User: The target is a VapC family toxin from a Methanobrevibacter type II toxin-antitoxin system: MKYFLDTTFIVALFVSNDQWHSQSLKVYNRIKNHELVISNLVIAETVTVLKNKLKTKDISEIYNNLGNIFRVIDDNLIFDEAMDIFTKYDSTISFFDAMYVAVSKKEGINEIVSFDSDFDKIDGIVRVH

The starting binder is a nanobody: QVQLQESGGGLVQAGGSLRLSCAASGSTSNIATLGWYRQAPGKQRELVAHSLFFGVLDYADSVKGRFTISRDNAKNTVYLQMNSLKPEDTAVYYCNALVQSRYTPPYNYWGQGTQVTVSS

This is the structural model for those sequences.
């Protein structure tokens, strides 16, 4: 089984006072023996979100480990597919989320691990939370 | 290959304390989690506590507040301090390392186990 991890899950996992921290540990324990996948955009968004939550040293450590622990998908050729998804849903999901959906579909991944309920309306995607 | 060496098990009275340690050696650069599972007779092996690779600590609900996991990354060693022990904590305790990397599927390494017996 393959799971795509979005930024909301990654942040919840590493920020101990995040509202979803305890639930993220439960989810991680359920999926940890499967293939866990992120994209380059998840890395960029995660580092950006963490600037207001953690000290620079801790953010740098997380950054160095994300690419070593998870499979990282190169999402630089997915923009047209993401724009098609964004348009299909009439801009009611963020373009970041459209990118995550597009890369997941291209890789044959049907399950997105996220605390963002916007994924619940996406055809062919099961949100894991 | 990862090798795990446990120590610190034994017999203790209820209310007592034990400290387990587990040293990981070999190819340790991609250990995603390092920690402890336990198995009582007739029960499934269950997570007790583990340390994630960023220093995030995770505990089973049944041990929260009584057990403390810590990790010495320089020694690739994890410790489990078990306080306020109860007879239901009696089990074989196994060290576990989950190795996970961008290029390899996840793989679990297990220690031989150490018996913890808590008498009433």
């Amino acid at each position: 089984m393959k799971y795509f991890l979005d930024t909301t899950f990654i942040v919840a996992l590493f920020v101990s006072n995040d509202q979803w921290h305890s639930q993220s540990l439960k989810v991680y324990n359920r999926i940890k023996n499967h293939e866990l996948v992120i994209s380059n955009l998840v890395i960029a968004e995660t580092v950006t979100v963490l600037k207001n939550k953690l000290k620079t040293k801790d953010i740098s450590e997380i950054y160095n480990n994300l690419g070593n622990i998870f499979r990282v998908i190169d999402d630089n050729l997915i923009f047209d597919e993401a724009m098609d998804i964004f348009t299909k849903y009439d801009s009611t999901i963020s373009f970041f989320d459209a990118m995550y959906v597009a890369v997941s579909k291209k890789e044959g991944i049907n399950e997105i691990v996220s605390f963002d309920s916007d994924f619940d309306k996406i055809d062919g995607i099961v949100r894991v939370h | 290959q990862v090798q795990l060496q446990e120590s610190g098990g034994g017999l203790v009275q209820a209310g007592g304390s034990l400290r387990l340690s587990c040293a990981a050696s070999g190819s340790t650069s991609n250990i995603a989690t390092l920690g402890w599972y336990r198995q009582a007779p007739g029960k499934q092996r269950e997570l007790v506590a583990h340390s994630l690779f960023f220093g995030v600590l995770d505990y089973a609900d049944s041990v929260k507040g009584r057990f403390t996991i810590s990790r010495d990354n320089a020694k690739n060693t994890v410790y489990l301090q078990m306080n306020s022990l109860k007879p239901e904590d009696t089990a074989v305790y196994y060290c576990n390392a989950l190795v996970q990397s961008r290029y390899t599927p996840p793989y679990n390494y297990w220690g031989q186990g150490t018996q913890v017996t808590v008498s009433s």

Where do they meet?

Model: On a mostly helical surface. Numbering each chain sequentially, the binder's CDR2 covers target Leu13, Phe14, Tyr28, Ile62 and Ile69, while CDR3 reaches target Lys32, Asn33, His34 and Asn68. All structures and binding effects here are computed, not measured. Each mutant is compared with the best design so far, the reference.

User: What is the expected binding outcome of Leu57Ile with Pro106Leu?

Model: Probably greatly diminished binding. In the reference, CDR2's Leu57 grazes target Leu25, and CDR3's Pro106 rests against target Asn33 and His34. The mutant cannot be placed reliably. Proline's rigidity may matter, but neither replacement is isolated.

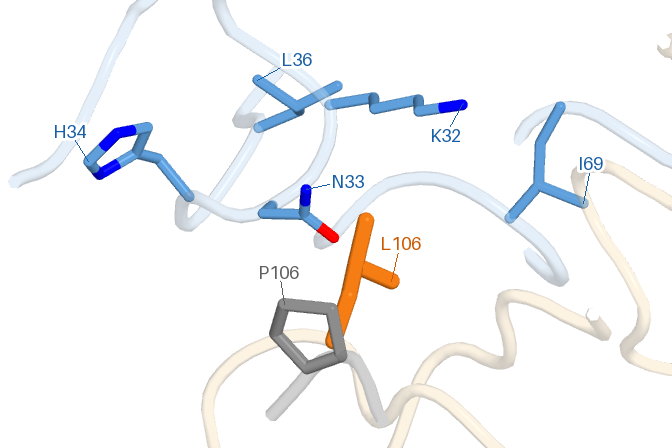
Pro106Leu, with the old side chain gray and the new orange, beside target Lys32, Asn33 and His34 in blue. Throughout, dashed lines are the polar contacts of just the one model drawn; the text goes by what most predictions agree on, which may be fewer bonds.

User: Can the Asp58Thr, Pro106Tyr mutant out-bind the reference?

Model: No, it is predicted to fall far short, with no dependable binding geometry. CDR2's Asp58 normally touches target Leu25 and hydrogen-bonds to target Asn29. Losing that bond, the proline ring or both could be responsible.

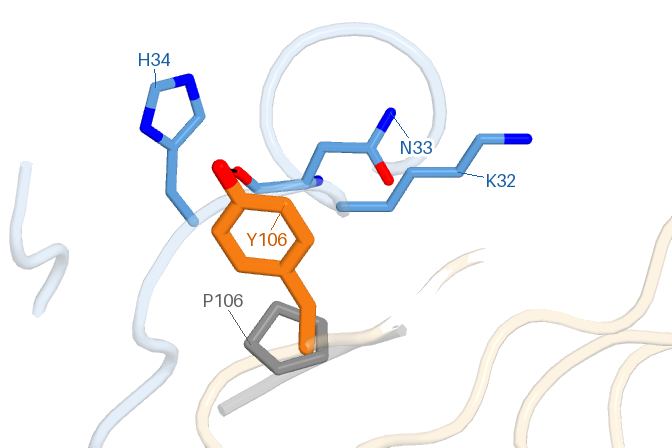
Pro106Tyr beside target Lys32, Asn33 and His34.

User: Does Phe54Leu make the binder stick better?

Model: No, predicted binding is worse. CDR2's Phe54 lies against target Phe14, Glu61, Ile62 and Asn65, and leucine loses Asn65, suggesting it fills this space less well. Binder Phe53 also loses target Phe70, and binder Arg102 its backbone bond with target Asn68.

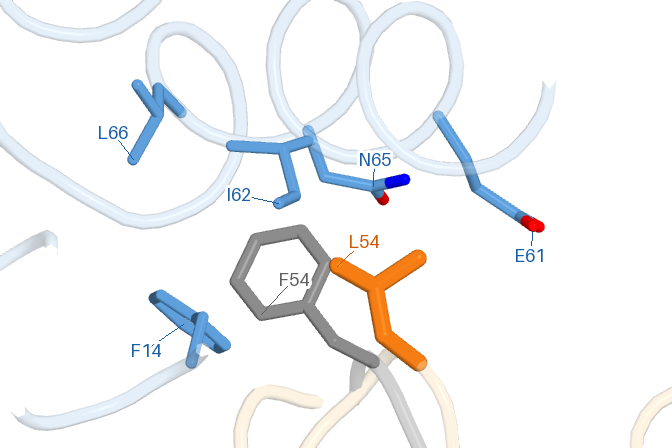
Phe54Leu among target Phe14, Glu61, Ile62 and Asn65.

User: Does Thr33His with Phe53Gly disrupt association?

Model: Yes, modelled association is severely disrupted, and no convincing complex emerges. In the reference, CDR1's Thr33 meets target Tyr28, and CDR2's Phe53 meets target Phe14, Asn65, Ile69 and Phe70. Glycine removes a large hydrophobic surface and histidine adds bulk, so either could hurt.

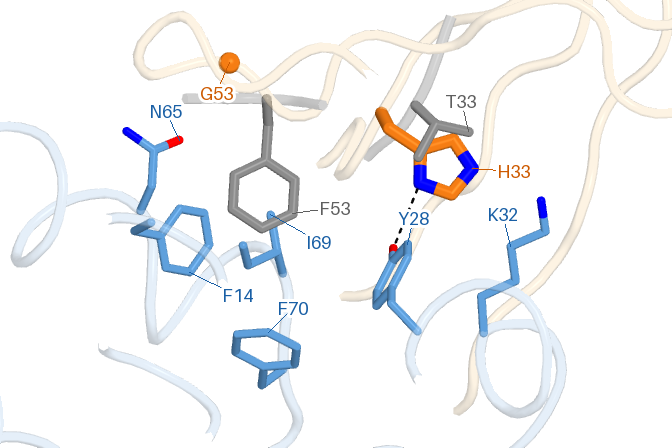
Phe53Gly and Thr33His with target Phe14, Tyr28, Ile69 and Phe70.

User: How would Arg102Lys change engagement with the target?

Model: It strengthens predicted engagement and becomes the reference. This CDR3 position trades its backbone hydrogen bond with target Asn68 for light contact along target Gly67 to Arg71, while binder Asn30 gains a bond to that Asn68 backbone. Lysine keeps the positive charge, and its smaller tip may fit more easily.

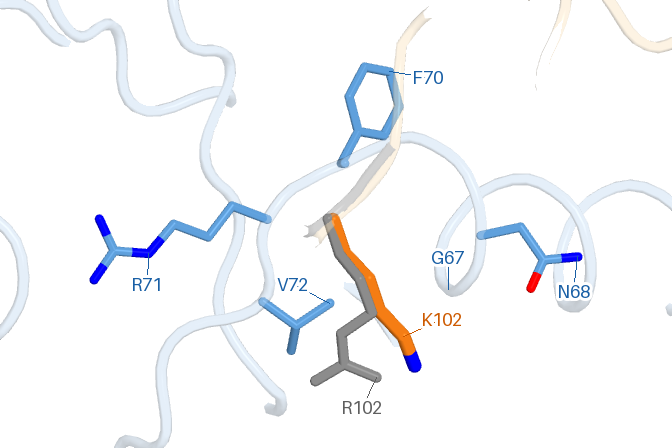
Arg102Lys near target Gly67, Asn68 and Arg71.

User: With Phe53Trp and Ser101His, does the binder become less sticky?

Model: Yes, it is expected to be far less sticky. Trp53 keeps target Asn65 and Ile69 and adds Phe14 and Phe70, while CDR3's residue 101 only brushes target Asn68 and Ile69 either way. These contacts do not explain the drop.

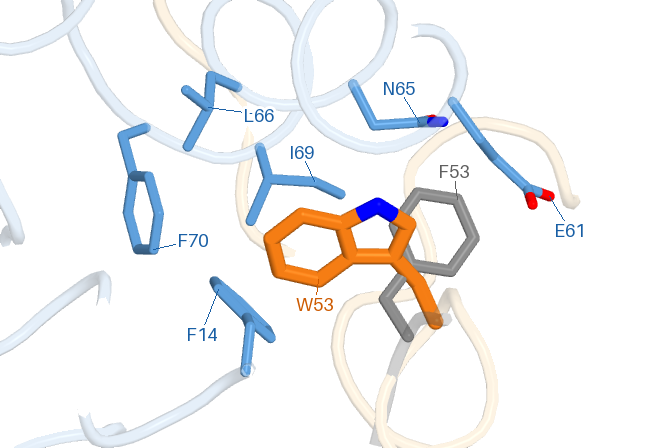
Phe53Trp among target Phe14, Asn65, Ile69 and Phe70.

User: What outcome is expected from Phe53Trp with Asn108Asp?

Model: Probably about unchanged binding, so the reference stays. Trp53 adds contact with target Phe14. In CDR3, aspartate resembles Asn108 in shape and keeps a hydrogen bond to target Asn33.

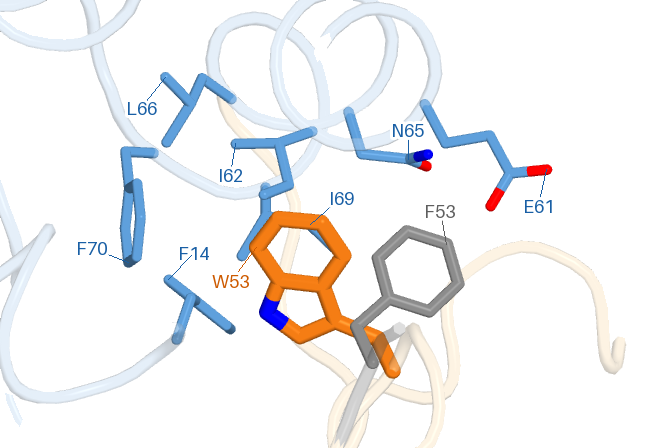
Phe53Trp beside target Phe14, Ile62, Asn65 and Ile69.

User: Can Phe53Trp alone out-bind the reference?

Model: No, it ties in the predictions and is not kept. The larger ring reaches target Phe14 without evident benefit. By comparison, Asn108Asp looks roughly neutral, and Ser101His seems behind the earlier drop, at least alongside tryptophan.

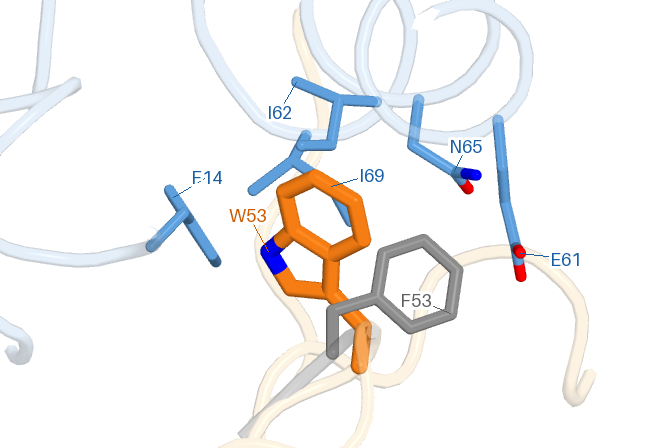
Phe53Trp with target Phe14, Asn65 and Ile69.

User: Does Leu52Ile with Val99Thr make the binder stick better?

Model: Yes, computed binding improves, and both replacements carry forward. CDR2's residue 52 keeps target Tyr28 but gives up target Leu13, which binder Phe53 picks up. Binder Asn30 loses its bond to target Asn68, and CDR3's residue 99 has no lasting target contact before or after. The loops may settle differently, but neither replacement can take sole credit.

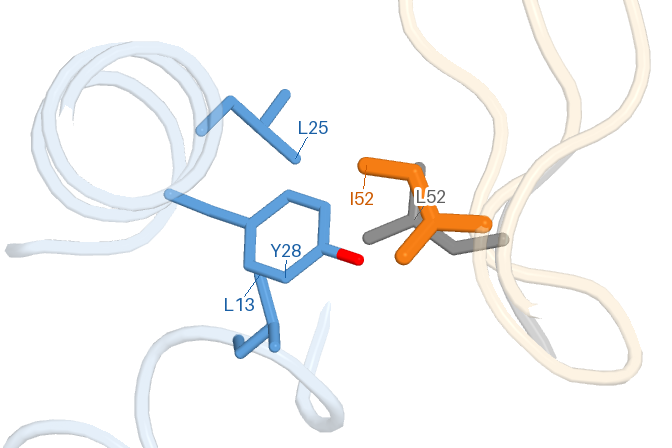
Leu52Ile near target Leu13, Leu25 and Tyr28.

User: On this reference, does Phe53Trp with Ser101His disrupt association?

Model: No, predicted association is now promoted, and both join the reference. Trp53 retains target Phe14 and Ile69 but sheds Leu13, Tyr28 and Phe70, and residue 101 still only skims target Asn68 and Ile69. The gains lie elsewhere: binder Phe54, Gln100 and Lys102 now pack against target Ile69, Tyr28 and Asn68, respectively. The same pair hurts without Ile52 and Thr99, so that background presumably changes how the loops accommodate it.

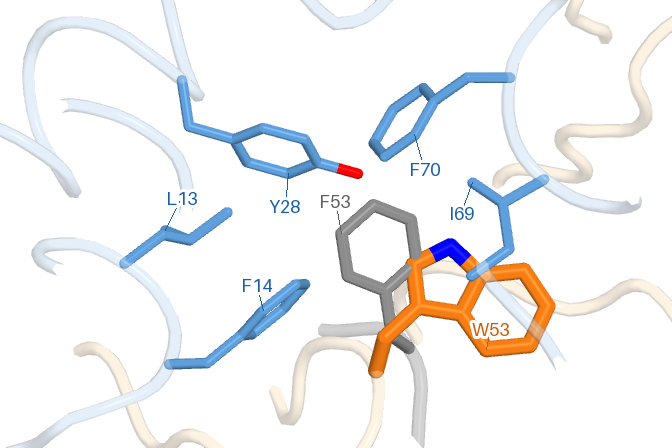
Phe53Trp among target Leu13, Phe14, Tyr28, Ile69 and Phe70.

User: How would Lys102Met change engagement?

Model: It sharply weakens predicted engagement, leaving no reliable placement. Lys102 now lies against target Asn68 and hydrogen-bonds to the backbones of target Gly67 and Asn68. Methionine is similarly long but has no charge or side-chain hydrogen-bond donor, which this spot probably favors.

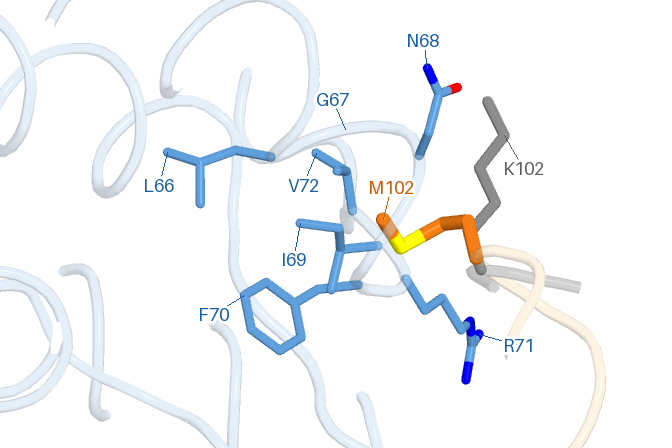
Lys102Met, overlaid on the reference pose, near target Gly67, Asn68 and Arg71.

User: With Phe54Thr and Asp58Lys, is the binder less sticky?

Model: Yes, far less by prediction, and its position on the target is uncertain. Threonine is probably too small to cover target Phe14, Glu61, Ile62, Asn65 and Ile69 as Phe54 does. Lysine reverses the charge where Asp58 bonds to target Asn29. Their separate effects are unknown.

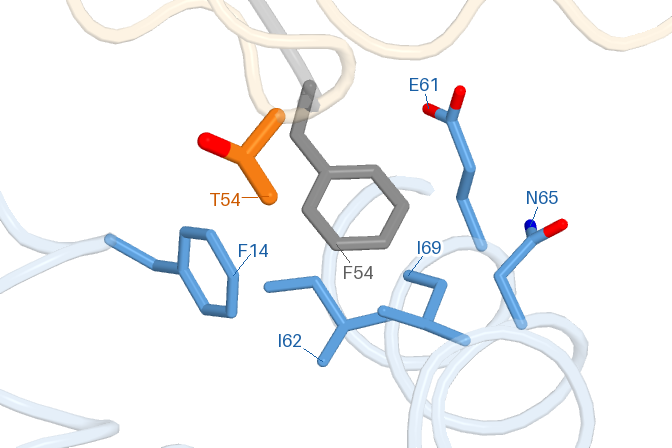
Phe54Thr, overlaid on the reference pose, among target Phe14, Ile62, Asn65 and Ile69.

User: What is the expected outcome of Leu98Gln?

Model: Probably much weaker binding. This CDR3 position keeps target Lys32 and gains a hydrogen bond to target Asn33. However, binder Gln100 loses its packing and bond with target Tyr28, and binder Thr33 swaps packing on that ring for a hydrogen bond. New contacts with target Ile69 and Arg71 apparently do not compensate, so nonpolar leucine may support the arrangement around Tyr28.

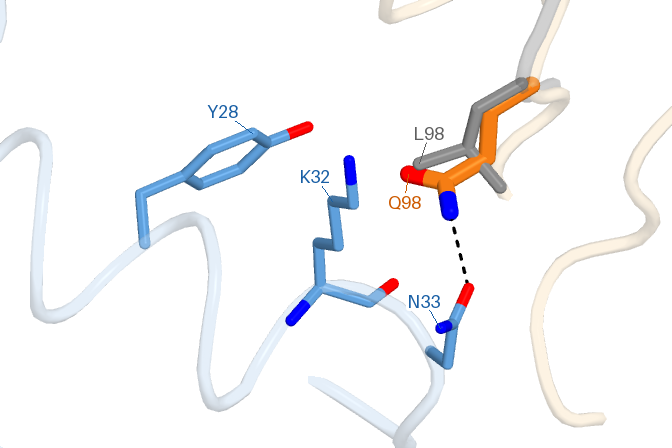
Leu98Gln beside target Tyr28, Lys32 and Asn33.

User: Can the Phe54Tyr, Val56Ala mutant out-bind the reference?

Model: No, modelled binding falls far short. Tyr54 keeps target Glu61 and Asn65 but loses the hydrophobic Phe14, Ile62 and Ile69. CDR2's residue 56 also leaves target Phe14, merely grazing Leu13, His21 and Leu25, and binder Gln100 stops packing against target Tyr28. The added hydroxyl, the smaller alanine or both may loosen the fit.

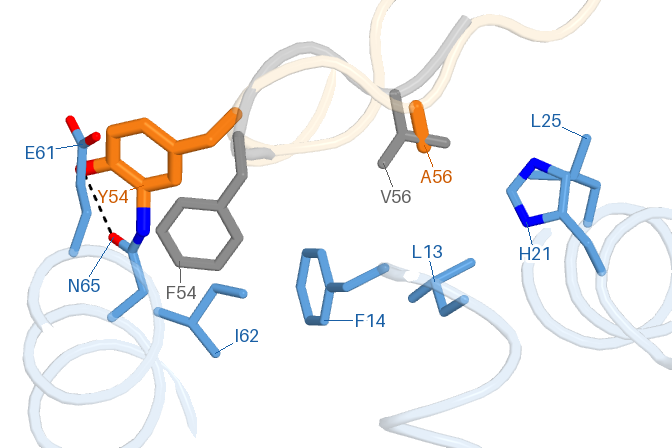
Phe54Tyr and Val56Ala with target Leu13, Phe14, Glu61, Ile62 and Asn65.

User: Does Val56Ile with Lys102Arg make the binder stick better?

Model: No, predicted binding worsens. Ile56 adds target Leu13 to its Phe14 contact, and binder Trp53 gains target Leu13, Tyr28 and Phe70. Arg102 keeps lysine's hydrogen bonds but loses its packing against target Asn68. That fits the earlier preference for lysine, though Ile56 could share the blame.

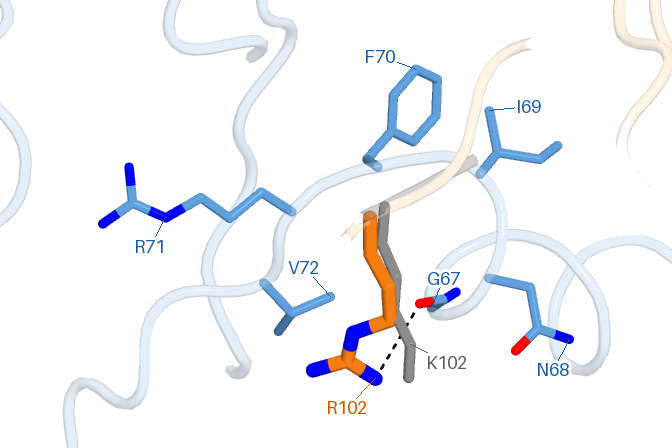
Lys102Arg near target Gly67, Asn68 and Arg71.

User: Which design is best overall?

Model: The one carrying Leu52Ile, Phe53Trp, Val99Thr, Ser101His and Arg102Lys, predicted to bind far better than the start: QVQLQESGGGLVQAGGSLRLSCAASGSTSNIATLGWYRQAPGKQRELVAHSIWFGVLDYADSVKGRFTISRDNAKNTVYLQMNSLKPEDTAVYYCNALTQHKYTPPYNYWGQGTQVTVSS

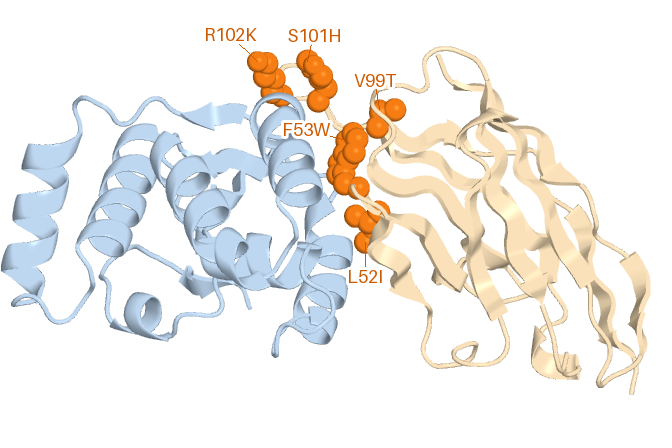
The final complex, with the target pale blue, the binder pale orange and the changed side chains as orange spheres.

User: What does this target want from a binder?

Model: The predictions favor a hydrophobic CDR2 face over target Phe14, Ile62 and Ile69, with phenylalanine at binder position 54, an aromatic ring at 53 and valine retained at 56. In CDR3, they favor nonpolar Leu98 beside target Lys32, and Lys102 at the backbone of target Gly67 and Asn68. The best design also keeps Asp58 bonded to target Asn29, Gln100 to target Tyr28, and Pro106 against target Asn33 and His34, though none is tested alone. Ile52 and Thr99 help as a pair, and Trp53 with His101 helps only once they are present.

The predictions argue against leucine at 54, glutamine at 98 and methionine or arginine at 102. Paired replacements also cast doubt on glycine at 53, polar groups at 54 and replacing Asp58 or Pro106. Extra contacts alone do not ensure better predicted binding.